Designing a minibinder against a RimJ/RimL family acetyltransferase

The target was a protein N-acetyltransferase of the RimJ/RimL family, from Rhodobacterales.

Target sequence: MIETDRLLLRPFEPRDLAAFAAINADPRVMRYFPSPKTDAETAEMLDRCAERWRTVGLAFSAVTDRDGRLLGMCGLHRPEGLPISPCVEIGWRLTPSAWGKGIASEAARAWLAWGWGQGLSEILAYTPTLNAPSRAVMARIGMAEAPELAFDHPEIAEGHPLRPMFVARIRRPAWPPSSPCAR

Starting binder sequence: MKKRKLSLDQAKPVLDIHVGPGAEPERVDYEKQTIEYSKRGKRRRLKYRETGYGAVLQRVERIA

Predicted complex (target, then binder):
């Protein structure tokens, strides 16, 4: 568990299902996905995230406020079957009431730092090219565009506007940090 | 098993990683692994855990 200024970041738990299902069913949230998720698809996703914490050691995770109210998801994931695989990606998905408050950036920065602490050397993010809000978060957390890694999502139909994926990248910063007197 | 001494100048990039630009370090306690900082007029204490690769955020708390 990680406690940021405003957030609790933790693995998903069964109690998150109803709130996360509502988020995944919301067409405003799912605007840059071909379709919203059914409750069954969300339950499966939640189970996979819990399993990946056990078997992989990282997964997309719950974002709550300090009172425990679910705001969405943020975390690290090892995607399979993508042109950028193998890699570690960072992703986020928040309820509309959490938008425009820097919450995605706050959660993502904590997960990037956690990933560096695990010894990861590079983390990617990808999203449909059309997803300007998510690209803005990527820039805000210090990720650089990686146009050489751009790809068409294999599970999205040819010609679909959401098929082209924008990719950004960030590398692990030096540890210990630089200092004028650090010699 | 070493706790690295961090100067205020070295704490700045740590804060940039964890809480973004605009946070200014005010005090580092590397033995407790805390950085006190201000951002937009609000004062906070960041508790981290050092690994061989970096600092992992544990919690941020208000400074009264």

Every structure and binding effect described here was computed rather than measured.

Round 1. We began with A to I at position 55, in the binder's fourth strand, where alanine rested against the target's W175. In simulations of the complex, the variant bound far less favorably than the starting design and was set aside. No reliable binding arrangement emerged, perhaps because branched isoleucine needed more room than the tryptophan allowed.

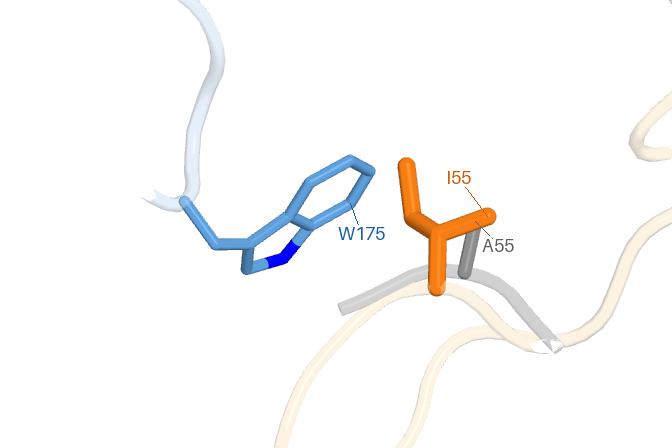
A to I at position 55, overlaid on the earlier pose beside target W175, with the old side chain gray, the new one orange and the target blue. These views use one predicted model apiece and draw its polar contacts as dashes; the description keeps to bonds found in a majority of the models.

Round 2. Next came T to F at position 51, a binder loop residue that touched the target's G117 and hydrogen-bonded to its backbone. The prediction was that recognition would deteriorate sharply, so threonine stayed. The binder's placement became uncertain, and a bulky ring may have fitted poorly so close to the target's main chain.

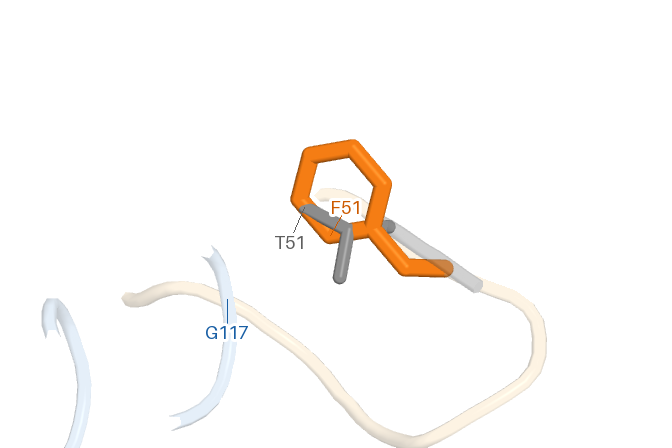
T to F at position 51, with target G117.

Round 3. This round paired D to Q at position 16, in the binder's first helix, with L to N at position 57, in its fourth strand. The aspartate grazed target R109, while the leucine lay against target I2 and T4. According to the structural model, the pair decreased binding, and it was dropped. Asparagine only brushed target I2 and A110, and binder L6 lost contact with target W175. A polar amide probably suited this greasy patch less well, though the swaps were not tested separately.

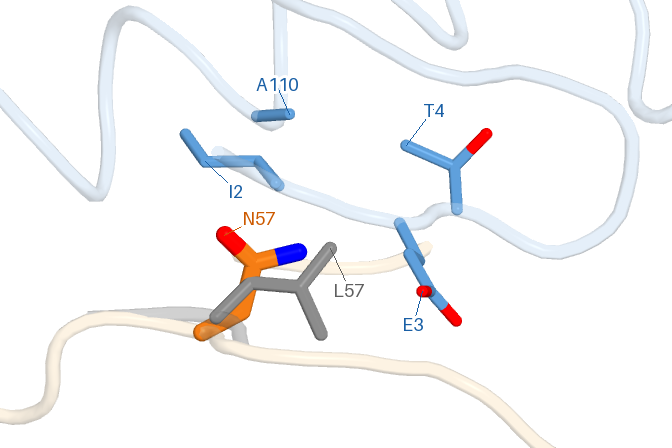
L to N at position 57, with target I2, E3, T4 and A110.

Round 4. Here the swaps were D to L at position 9 and G to S at position 20. The helical aspartate touched target P180, and the loop glycine skimmed target R109. Afterwards, the predicted affinity was much lower, and neither was kept. With no dependable model of the complex, contacts could not tell us which swap was responsible.

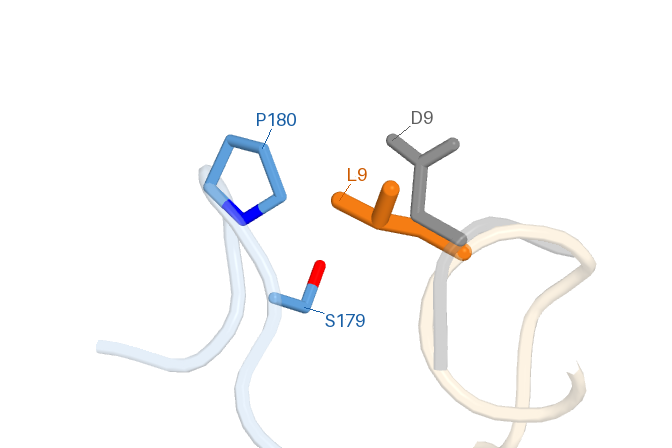
D to L at position 9, overlaid on the earlier pose beside target S179 and P180.

Round 5. We returned to the strand leucine that met target I2 and T4, with L to F at position 57. Computed engagement was greatly reduced relative to the best design so far, so leucine remained. The variant could not be placed reliably. Both side chains are hydrophobic, which suggested that size and shape mattered here too.

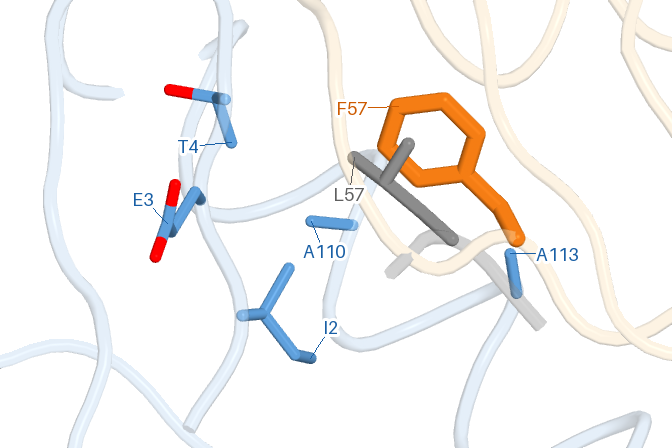
L to F at position 57, overlaid on the earlier pose beside target I2, E3, T4, A110 and A113.

Round 6. This swap was A to L at position 55, again replacing the alanine against target W175. The simulated variant bound far less favorably than the best design so far and was discarded. It found no convincing position on the target. Leucine branches farther from the backbone than isoleucine, so limited room seemed a likelier explanation than the branch point.

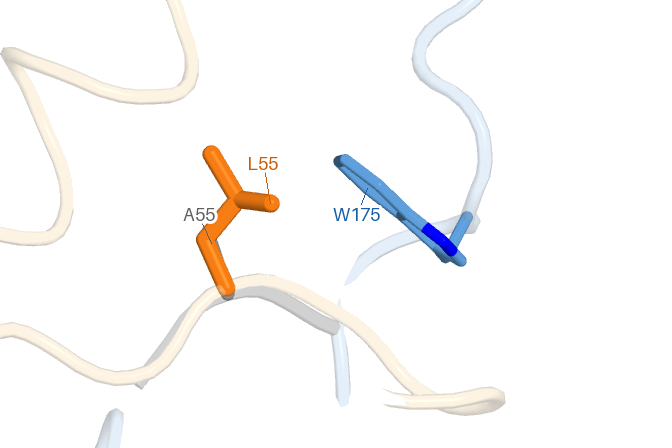
A to L at position 55, with target W175.

Round 7. Two binder arginines changed together: R to L at position 4 and R to L at position 44. The first, in a loop, touched target P176; the second, in the third strand, formed a salt bridge with target D5. Recognition was expected to continue essentially unaltered, so the starting design stayed. Binder L4 reached target W175 as well as P176, although binder L6 lost its contact with that tryptophan. Binder L44 still touched target D5, and binder K42 took over the salt bridge. Gains and losses may have cancelled.

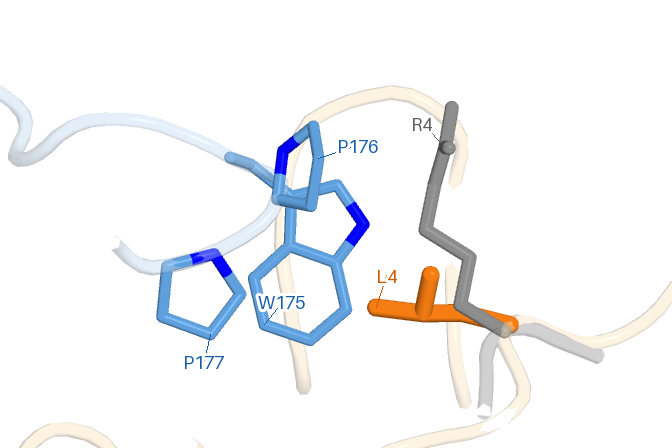
R to L at position 4, with target W175, P176 and P177.

Round 8. We then had L to A at position 6 with R to K at position 59. The loop leucine lay against target W175 and P177, and the strand arginine against target E3. By the structural model, binding decreased steeply, and both swaps were dropped. No trustworthy arrangement remained. Losing leucine's nonpolar cover over two rings was a plausible cause, but the lysine could have contributed.

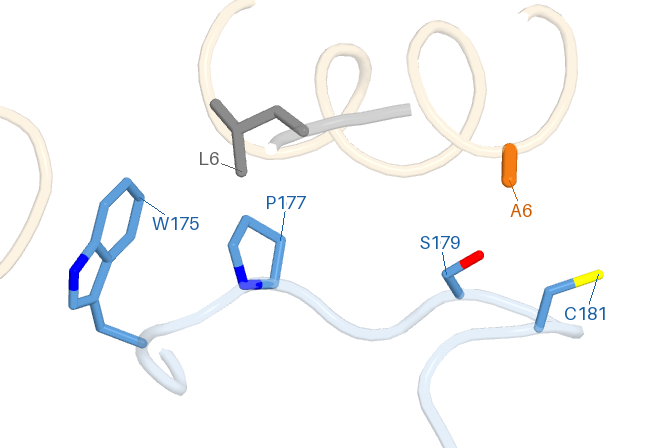
L to A at position 6, overlaid on the earlier pose beside target W175, P177, S179 and C181.

Round 9. This round combined P to E at position 13 with G to A at position 54. The proline, in the first helix, touched target P177, and the loop glycine grazed target W175. After these swaps the predicted affinity was higher, making this the best design so far. Glutamate kept the contact with target P177, and alanine settled against target W116, while binder L6 lost target W175. Removing proline may have steadied the helix, and the added methyl group may have filled a small gap; neither could be credited alone.

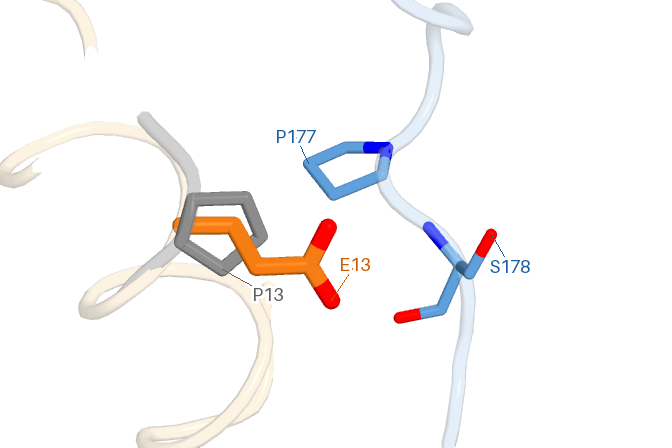
P to E at position 13, with target P177 and S178.

Round 10. On that new background came V to D at position 19, a first-helix residue in faint contact with target R109. Modelled engagement fell far below that of the best design so far, and valine was retained. Aspartate still only skimmed the arginine, forming no salt bridge, and binder H18 lost contact with target A113. A negative charge near the helix's end may have disturbed the local fold.

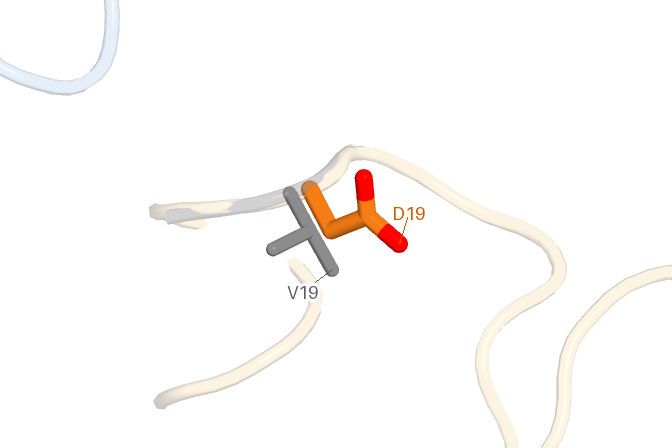
V to D at position 19, with no target residue near enough to draw.

Round 11. The next pair was E to L at position 13 and A to L at position 54, whose existing side chains touched target P177 and W116, respectively. In simulations, this variant bound much less favorably than the best design so far, and it was set aside. Its placement was unresolved. Leucine might have overfilled the space at position 54, though the helix swap could also have mattered.

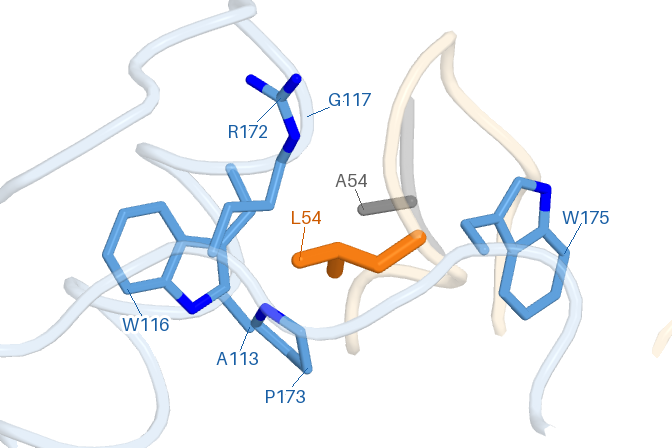
A to L at position 54, overlaid on the earlier pose beside target A113, W116, G117, R172, P173 and W175.

Round 12. Here we had G to K at position 52, a loop glycine that only brushed target W175. Recognition was predicted to improve, and the lysine was carried forward. It too merely brushed the tryptophan, while binder R4 lost a contact with that residue and binder T51 lost its hydrogen bond to target G117. The contacts did not explain the gain.

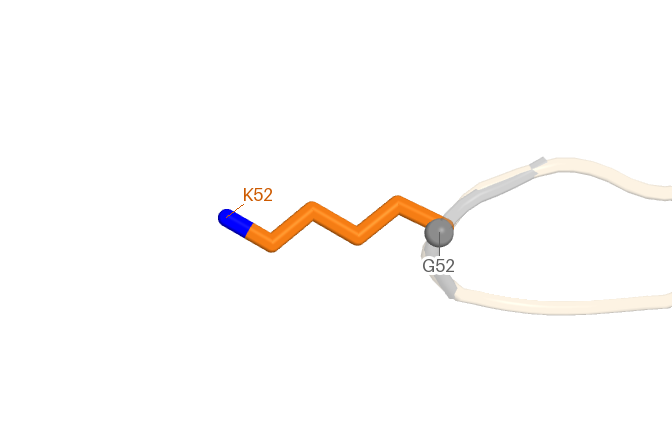
G to K at position 52, with no target residue near enough to draw.

Round 13. This round joined R to I at position 4 with H to L at position 18. The loop arginine touched target P176, and the helical histidine touched target A113. According to the structural model, the pair increased binding, and both entered the best design so far. Isoleucine covered target W175 and P176, whereas leucine only grazed target R109 and A113. Nonpolar contact with the two rings may have helped, but leucine at position 4 had made the same contacts in round 7 without a net gain, so the credit remained uncertain.

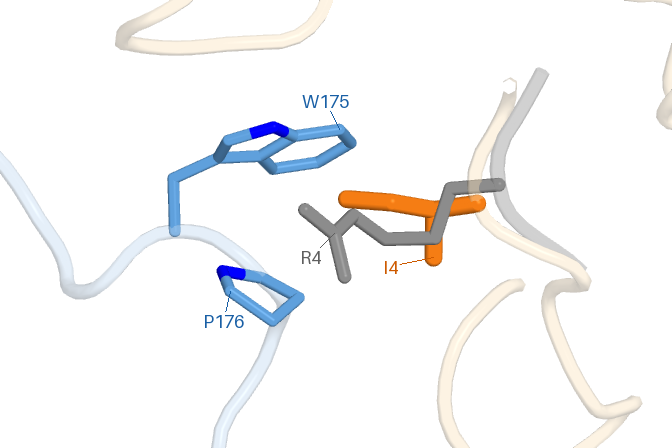
R to I at position 4, with target W175 and P176.

Round 14. Next were A to V at position 54 and R to K at position 59, replacing residues that met target W116 and E3, respectively. The computed affinity afterwards was far lower, and neither swap was kept. Valine touched target R172 and P173 as well as W116, and lysine still met target E3. The extra contacts may have reflected crowding, consistent with round 11. However, the same lysine had featured in round 8, so it could not be cleared.

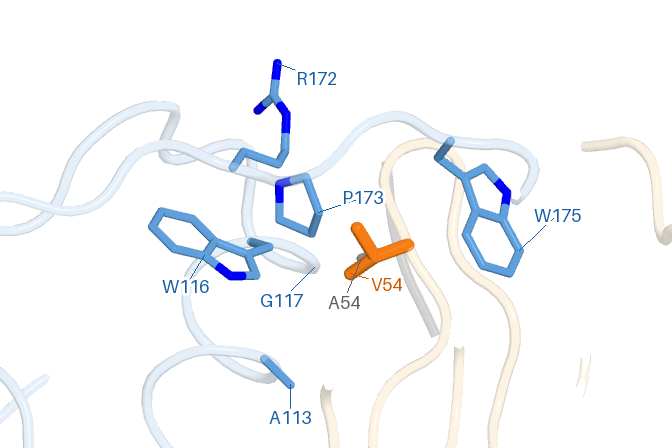
A to V at position 54, with target A113, W116, G117, R172, P173 and W175.

Round 15. The swaps here were R to N at position 44, the salt-bridge partner of target D5, and K to Y at position 52, which skimmed target W175. Predicted engagement was sharply reduced relative to the best design so far, which stayed unchanged. Neither new residue held a steady contact with the target. Losing the charge pair, with no substitute like that in round 7, was a plausible cause, though tyrosine's share was unknown.

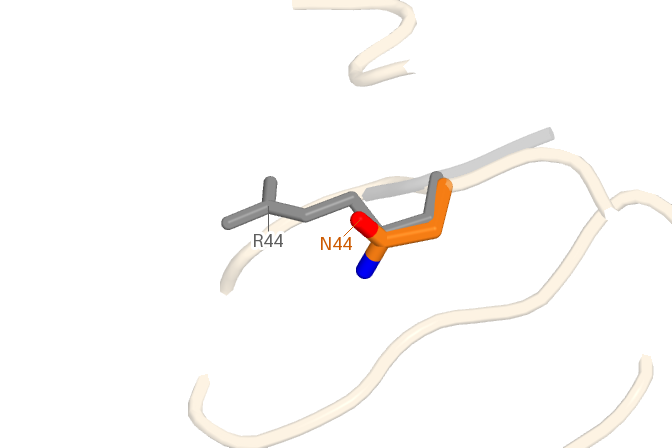
R to N at position 44, with the old binder overlaid on the new pose and no target residue near enough to draw.

Round 16. We came back to the strand alanine against target W175, with A to S at position 55. In simulations, the variant bound far less favorably than the best design so far, so alanine stayed. No reliable complex emerged. Serine adds only a hydroxyl, so together with isoleucine and leucine it suggested a site both cramped and nonpolar.

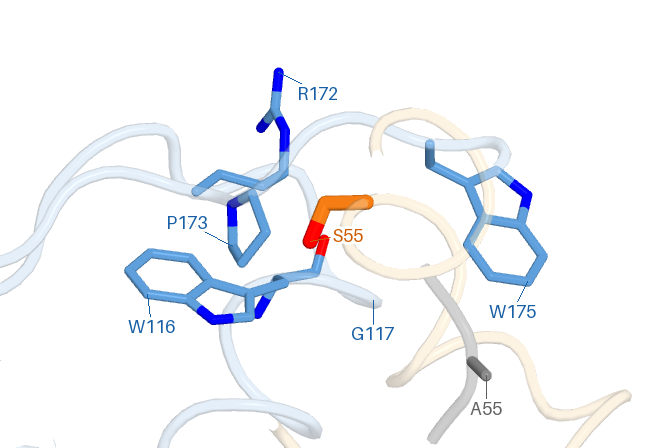
A to S at position 55, overlaid on the earlier pose beside target W116, G117, R172, P173 and W175.

The best design overall came from round 13 and was predicted to bind far better than the start. It carried I4, E13, L18, K52 and A54.

Final binder sequence: MKKIKLSLDQAKEVLDILVGPGAEPERVDYEKQTIEYSKRGKRRRLKYRETKYAAVLQRVERIA

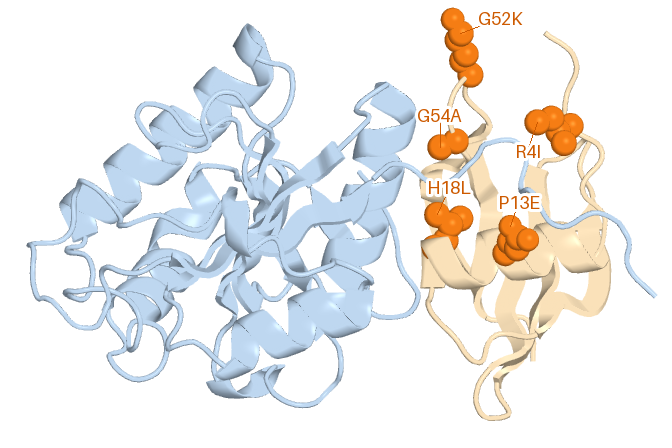
The whole final complex, with the target pale blue, the binder pale orange and side chains that differ from the start as orange spheres.

So what did this target want from a binder? The predictions favored nonpolar cover over target W175, P176 and P177, supplied by binder I4 and L6, with binder Q10 hydrogen-bonding to the backbone there and binder E13 and E50 alongside. Binder I17 met target P173, binder Y53 met target R172, and binder V56 met target W114. Binder Q58 and V60 paired backbone to backbone with target E3, beside a medium-sized aliphatic side chain, binder L57, against target I2 and T4. The favored designs also kept a positive charge opposite target D5, and did better with lysine than glycine at binder position 52.

The clearest predicted preference was for alanine at binder position 55, where larger or polar replacements fared badly. Alanine was favored at binder position 54 too, although only paired swaps supported that. The predictions argued against phenylalanine at binder positions 51 and 57 and aspartate at 19 and, less certainly, against trimming binder L6, making binder L57 polar or exchanging binder R59 for lysine.